Mutational analysis of an antibody Fv modelled against methylated-DNA--protein-cysteine methyltransferase

The starting design is an antibody Fv that sits across helices and the C-terminal tail of its target, methylated-DNA--protein-cysteine methyltransferase. All structures are predictions, and outcomes are computed from their interfaces rather than measured. Numbering is sequential along each chain.

Target: MNTQTEFSQEVLKLIKSIPRGKVITYGDIARLAGHPHGARGVGWLLHSCTKSHNLPWQRVLKSRGALSFPANSHHYLLQKELLEKEDIIIINGHVDLKKYSWDGEP

Starting design: VH: QVQLVQSGAEVKKPGASVKVSCKASGYSSAFHSIHWVRQAPGQGLEWMGRINLQRGETKYAPRLQDRVTMTRDTSTSTVYMELSSLRSEDTAVYYCARLAYMESDYWGQGTTVTVSS VL: DVVMTQSPLSLPVTLGQPASISCKSSQSRVRSNPPVVFNWFQQRPGQSPRRLIYEVRKDKSGVPDRFSGSGSGTDFTLKISRVEAEDVGVYYCMQRTPNQQTFGQGTRLEIK

Predicted structure:
Amino acid sequence: MNTQTEFSQEVLKLIKSIPRGKVITYGDIARLAGHPHGARGVGWLLHSCTKSHNLPWQRVLKSRGALSFPANSHHYLLQKELLEKEDIIIINGHVDLKKYSWDGEP
Amino acid sequence: QVQLVQSGAEVKKPGASVKVSCKASGYSSAFHSIHWVRQAPGQGLEWMGRINLQRGETKYAPRLQDRVTMTRDTSTSTVYMELSSLRSEDTAVYYCARLAYMESDYWGQGTTVTVSS
Amino acid sequence: DVVMTQSPLSLPVTLGQPASISCKSSQSRVRSNPPVVFNWFQQRPGQSPRRLIYEVRKDKSGVPDRFSGSGSGTDFTLKISRVEAEDVGVYYCMQRTPNQQTFGQGTRLEIK
Repeated sequence: MNTQTEFSQEVLKLIKSIPRGKVITYGDIARLAGHPHGARGVGWLLHSCTKSHNLPWQRVLKSRGALSFPANSHHYLLQKELLEKEDIIIINGHVDLKKYSWDGEP
Repeated sequence: QVQLVQSGAEVKKPGASVKVSCKASGYSSAFHSIHWVRQAPGQGLEWMGRINLQRGETKYAPRLQDRVTMTRDTSTSTVYMELSSLRSEDTAVYYCARLAYMESDYWGQGTTVTVSS
Repeated sequence: DVVMTQSPLSLPVTLGQPASISCKSSQSRVRSNPPVVFNWFQQRPGQSPRRLIYEVRKDKSGVPDRFSGSGSGTDFTLKISRVEAEDVGVYYCMQRTPNQQTFGQGTRLEIK
């Protein structure tokens, strides 16, 4: 009941807090929000709330640092462009998480 | 479960340096920052700085930045805090801590450093 | 430099009664990107500190429901709805930013 509302609020706060030049995976957001199996819920929130909340959606990646959309799709190219403007290097559709992952610090 | 285990108590003279270690064990420590916080006897908490264990990035409290150095050894999951040019007011318990945004915090047991002439 | 001012500094409370601790940041503005984060910590006698609040939510480490945080901008409050004997200790607020983190001076809670 209130757990789903708390999850959504925590996820939105986490996403808004991702610093420029850092990235995080859907699964790690869900884990940080206290629901380690909630990665699909993170995806739904990004889909439904990015425009209305101006979320830095480009900073959220699939597992192992993969960009979030099919290669060469419109959204893939936009995500790539936005990340490159943040000085993030993308190699073969992946971001190096050891170098660029956010550690949850402000 | 995450644990932070610190090195033992130290007694130093003014002008010396001290290096305190903090070993992290348990899950997921490679990507996290470790904070250092000290507490002089009968006083409040003072943030000294943080270091990212994986990347080695540091941020120091402005009041201490010219005397504090933090380093890490990723192979042993250990961070170090070195404080130079010690003064009597540096007598304190020194804690390391993991303070991630929305996860449980973890604190070391504290290391007593006594600076006396 | 940021100063975090807590009040009161000493808080004697009767068991079962509410308690409230205030914290004010010397910064006069709210930063929204990235947002400034405020924490509340408890330090029981002879123990390391532990976090109670990471903004307006309880820490996930099993913090009792009687603890709550509120506030925005520069003013923040920790409330304990019914003080228990185990709540004796010193309470610290902390402002967190990317470059600097600052504790308040502490509030000593005692049972009278």

In the tail, target Glu105 is held by heavy-chain His35 and Arg50 and light-chain Arg96, while target Asp103 hydrogen-bonds to heavy-chain Ser33 and Asn52. On the helices, heavy-chain Tyr101 and Met102 cover target Leu14, and heavy-chain Glu103 forms a salt bridge with target Arg31. Each variant is made from and compared with the working design, the best so far.

Heavy-chain H32I + S104Y is predicted to stabilize the complex and becomes the working design. Position 32 only grazes target Asp103 before and after, and neither residue at 104 makes a lasting contact. The gain may be indirect, since heavy-chain Arg98 now reaches target Glu105 and the backbone of target Asp103.

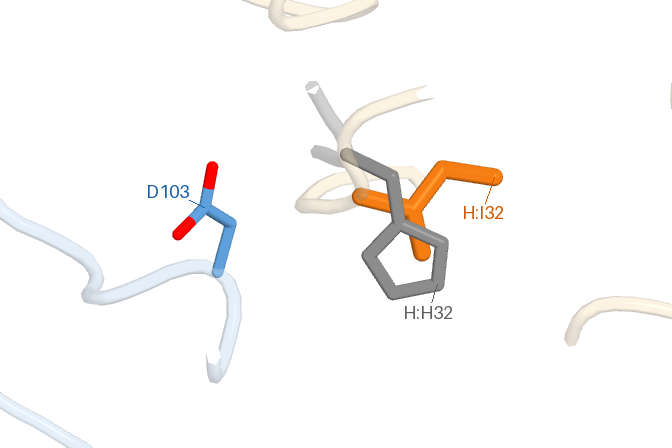
Heavy-chain H32I beside target Asp103, with the old side chain gray, the new one orange and target residues blue. Each close-up shows one of several predicted models, with close polar atoms joined by dashes; only those that persist from model to model count as bonds in the text.

With light-chain V37I + K60T, predicted binding is reduced. Val37 rests against target Pro106, and Lys60 forms a salt bridge with target Glu10 and a hydrogen bond with target His35. Neither replacement keeps these contacts, so either loss could be responsible.

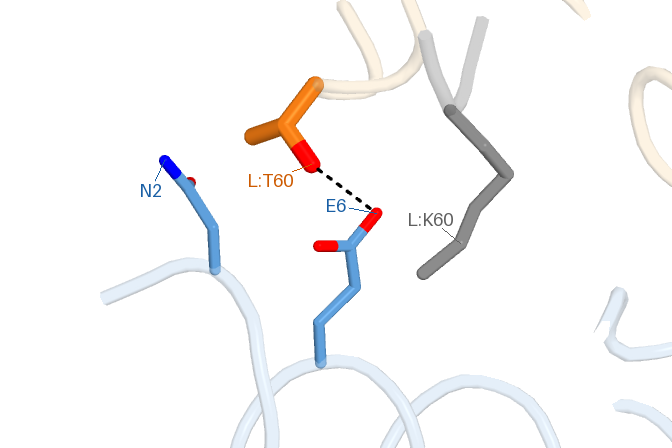
Light-chain K60T with target Asn2 and Glu6, the old binder superposed on the new pose.

Heavy-chain Y101L weakens the modelled interaction. This CDR-H3 residue keeps its backbone hydrogen bond to target Gly104 and its packing against target Pro106, but trades target Leu14 for Trp102. The smaller leucine may span the gap between helix and tail less well in this background.

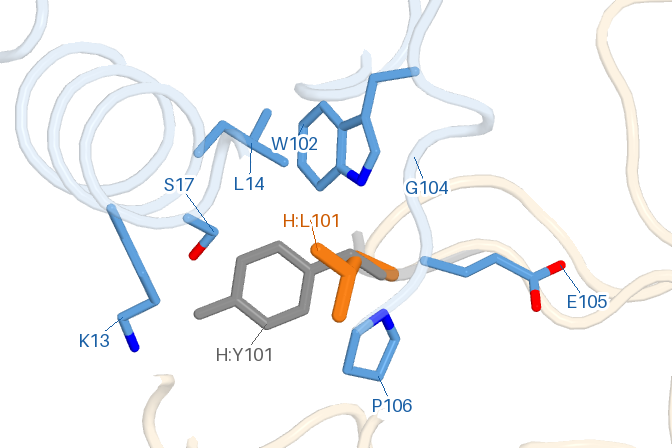
Heavy-chain Y101L among target Leu14, Trp102, Gly104 and Pro106.

The predicted effect of heavy-chain S29N is positive, and the mutation is carried forward. Serine at this CDR-H1 position has no regular partner, whereas asparagine hydrogen-bonds to target Asp28. The longer amide side chain probably supplies the necessary reach.

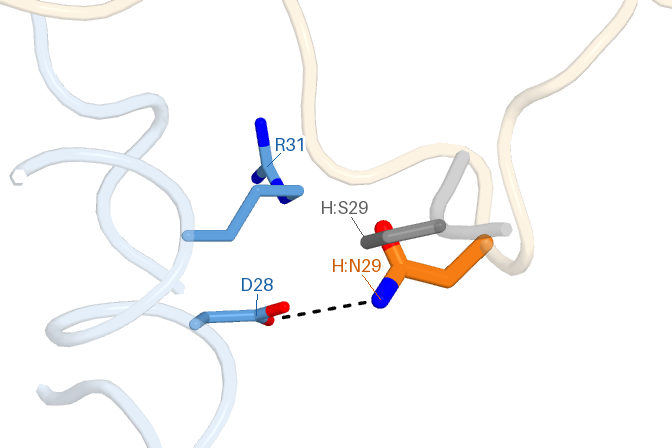
Heavy-chain S29N near target Asp28 and Arg31.

Heavy-chain F31G + E103R is predicted to destabilize the complex. Glycine removes the ring that lies against target Leu97, Lys98 and Ser101. Arginine gives up the glutamate's salt bridge to target Arg31 and backbone bond to target Leu32, which it now only brushes. The two costs cannot be separated here.

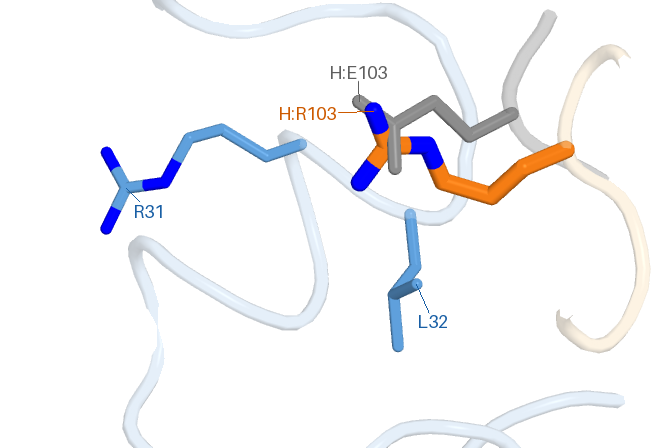
Heavy-chain E103R with target Arg31 and Leu32.

For heavy-chain H35P + light-chain R57N, the predicted effect is strongly negative. No reliable pose emerges, so the new contacts are unknown. Proline cannot supply the histidine's hydrogen bond to target Glu105 and may distort the strand, plausibly outweighing any relief from removing Arg57's positive charge near target Lys13.

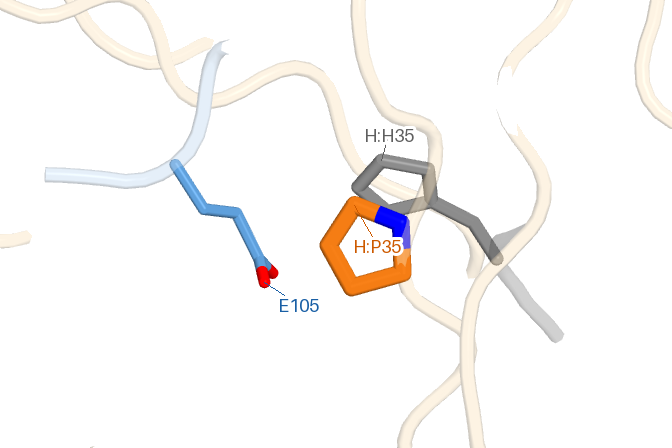
Heavy-chain H35P with target Glu105.

Heavy-chain Y101L + E103R improves predicted binding, and both mutations enter the working design. Leu101 loses the tyrosine's hydrogen bond to target Ser17 but contacts target Leu14, Trp102 and Pro106, keeping the backbone bond to target Gly104. Position 103 leaves target Arg31, and its arginine forms salt bridges with target Glu6 and Glu10 and a hydrogen bond to the backbone of target Ala33. Each mutation appears above in a less favorable variant, which suggests that its effect depends on the surrounding residues.

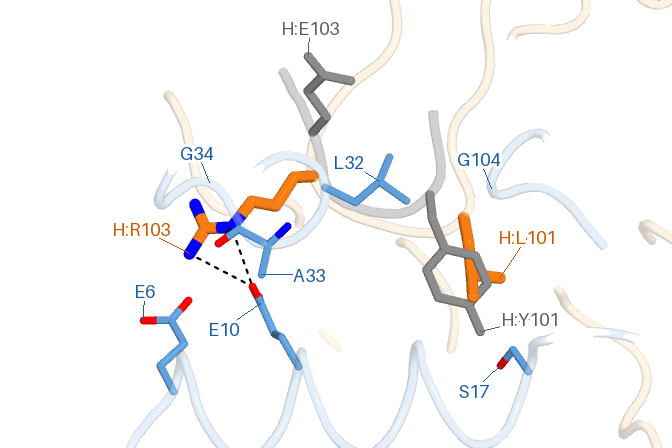
Heavy-chain Y101L + E103R with target Glu6, Glu10, Ser17, Ala33 and Gly104.

The modelled interaction gets much weaker with heavy-chain L101V + M102I. Valine stays on the tail but no longer reaches target Leu14, and isoleucine keeps target Glu10 and Leu14 while losing Lys13. Both replacements branch close to the backbone and may reshape the loop, consistent with heavy-chain Arg103 losing its bond to target Ala33.

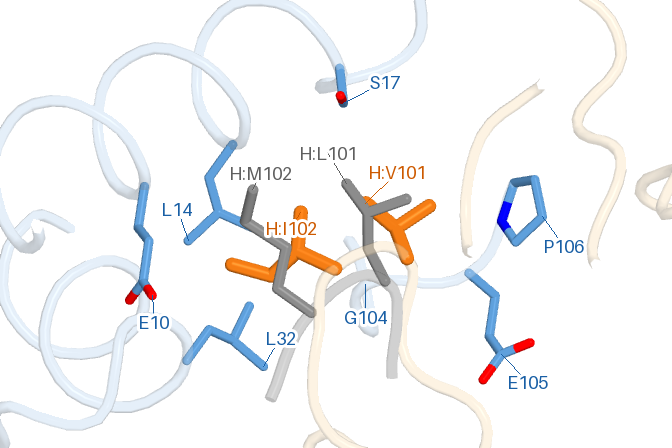
Heavy-chain L101V + M102I with target Glu10, Leu14, Gly104 and Pro106.

Heavy-chain F31N + Y104S greatly reduces predicted binding. Asparagine replaces the ring's packing around target Leu97 and Lys98 with hydrogen bonds to target Ser101 and Trp102. Serine loses the contact that Tyr104 now makes with target Gly34. The new polar bonds apparently do not make up for two lost aromatic surfaces.

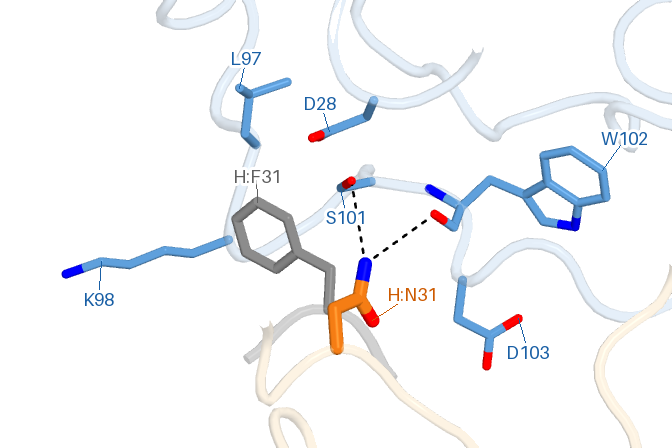
Heavy-chain F31N with target Leu97, Lys98, Ser101 and Trp102.

Heavy-chain R50H + R103H has a negative predicted effect. His50 still touches target Glu105 and His103 hydrogen-bonds to target Glu10, but the salt bridges of both arginines disappear. Shorter and mostly neutral, histidine is probably a poorer match for these acidic sites.

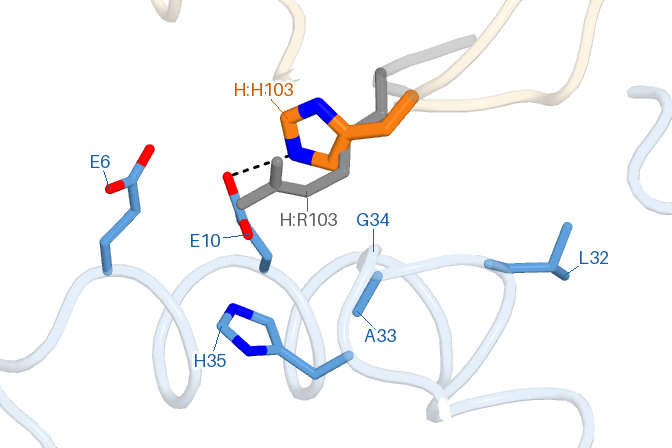
Heavy-chain R103H near target Glu6, Glu10, Ala33 and Gly34.

Combining heavy-chain F31W + light-chain R57N is predicted to destabilize the complex. Tryptophan meets the same target residues as phenylalanine, and light-chain position 57 now has no persistent contact in either form. Nearby, heavy-chain Gln54 leaves target Lys98, but the contacts do not clearly explain the result.

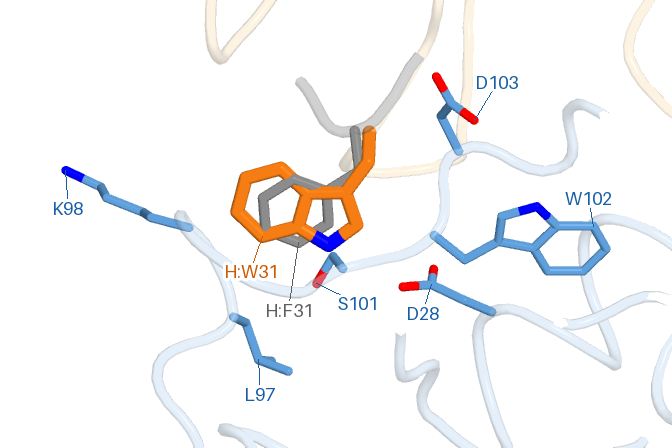
Heavy-chain F31W beside target Leu97, Lys98 and Ser101.

With heavy-chain I32N + R98H, predicted binding is sharply reduced. Position 32 remains at the fringe of target Asp103, while histidine loses the arginine's links to target Glu105 and the Asp103 backbone. CDR-H1 also seems to shift, as heavy-chain Asn29 releases target Asp28 and heavy-chain Phe31 loses part of its packing.

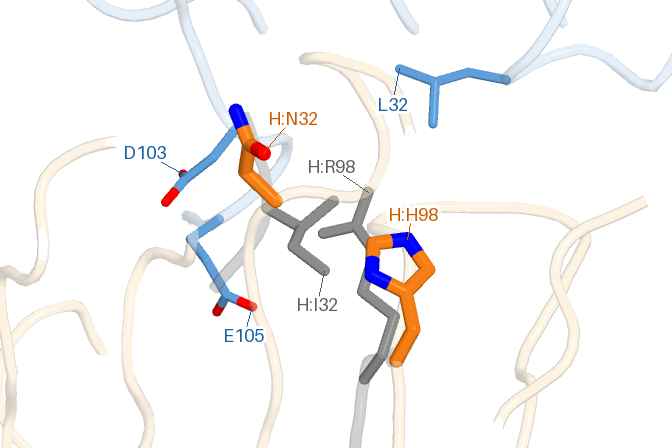
Heavy-chain I32N + R98H with target Leu32, Asp103 and Glu105.

Heavy-chain F31N + light-chain R96S makes the modelled interaction far weaker. Asn31 again exchanges aromatic packing for hydrogen bonds. In CDR-L3, serine loses the arginine's salt bridge to target Glu105 and scarcely reaches target Pro106. Both changes plausibly loosen the hold on the target's C-terminal region.

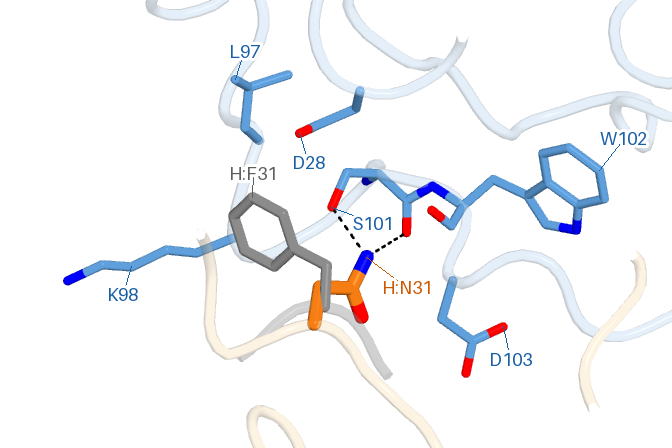
Heavy-chain F31N near target Ser101, Trp102 and Asp103.

Heavy-chain R55D + Y104S is predicted to destabilize the complex severely, and the variant cannot be placed with confidence. Although close to the like charge of target Lys22, Arg55 donates hydrogen bonds to the backbone of target Lys98, Lys99 and Ser101, which an aspartate side chain cannot do. Removing Tyr104 from target Gly34 may add to the cost.

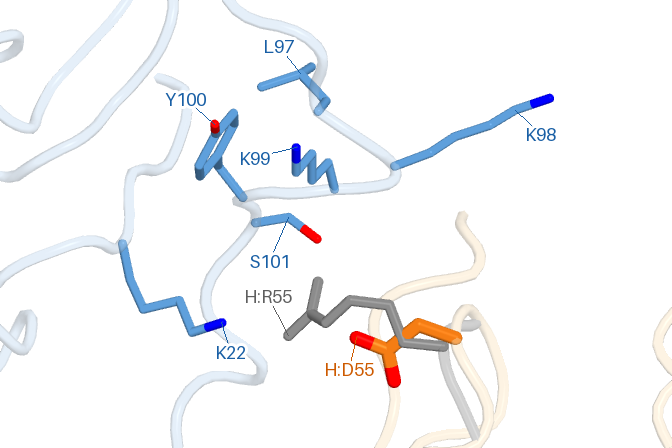
Heavy-chain R55D, superposed on the earlier design's pose, with target Lys22, Lys98, Lys99 and Ser101.

On its own, heavy-chain R103D has a large negative predicted effect. Aspartate retains none of the arginine's contacts. It is probably repelled by target Glu6 and Glu10, and may be too short to pair with target Arg31 as the original glutamate does.

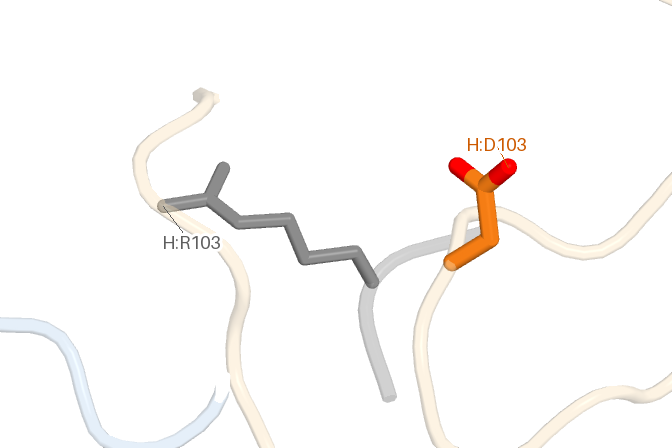
Heavy-chain R103D, the old binder superposed on the new pose, with no target residue near enough to draw.

Predicted binding is reduced by heavy-chain M102L + light-chain P98E. Leucine preserves the methionine's contacts with target Glu10, Lys13 and Leu14, whereas glutamate largely loses the proline's packing against target Pro106. That loss, or a negative charge near the acidic tail, may be the cause, although neither mutation is tested alone.

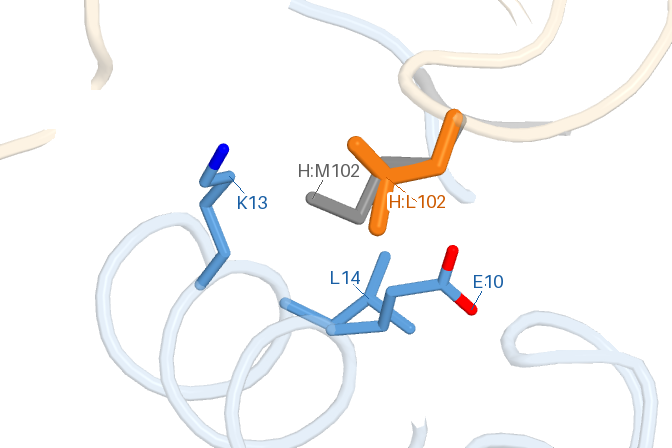
Heavy-chain M102L with target Glu10, Lys13 and Leu14.

The best design overall carries heavy-chain S29N + H32I + Y101L + E103R + S104Y and an unchanged light chain. Its predicted binding is much improved over the start, and its interface is modelled with confidence.

Final design: VH: QVQLVQSGAEVKKPGASVKVSCKASGYSNAFISIHWVRQAPGQGLEWMGRINLQRGETKYAPRLQDRVTMTRDTSTSTVYMELSSLRSEDTAVYYCARLALMRYDYWGQGTTVTVSS VL: DVVMTQSPLSLPVTLGQPASISCKSSQSRVRSNPPVVFNWFQQRPGQSPRRLIYEVRKDKSGVPDRFSGSGSGTDFTLKISRVEAEDVGVYYCMQRTPNQQTFGQGTRLEIK

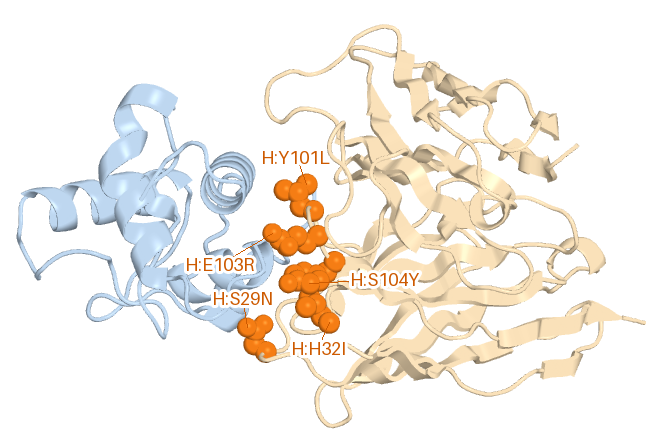
The whole final complex, with the target pale blue, the binder pale orange and side chains that differ from the start as orange spheres.

The predictions favor long, positively charged side chains at two acidic sites. Heavy-chain Arg103 meets target Glu6 and Glu10, while heavy-chain Arg50 and Arg98 and light-chain Arg96 surround target Glu105, supported by a hydrogen bond from heavy-chain His35. Between these sites, they favor hydrophobic residues with enough reach to cover target Leu14, namely heavy-chain Met102 and, alongside Arg103, Leu101. Elsewhere, the preferred heavy chain offers Asn29 to target Asp28, Phe31 to target Leu97 and Lys98, Arg55 to the neighboring target backbone and Tyr104 to target Gly34. Light-chain Val37 and Pro98 provide nonpolar packing for target Pro106.

The clearest thing to avoid is aspartate at heavy-chain 103. Evidence from paired mutations also argues against shortening the interface arginines and, in the heavy chain, against proline at 35, β-branched residues at 101 and 102, and small or polar replacements for the rings at 31 and 104.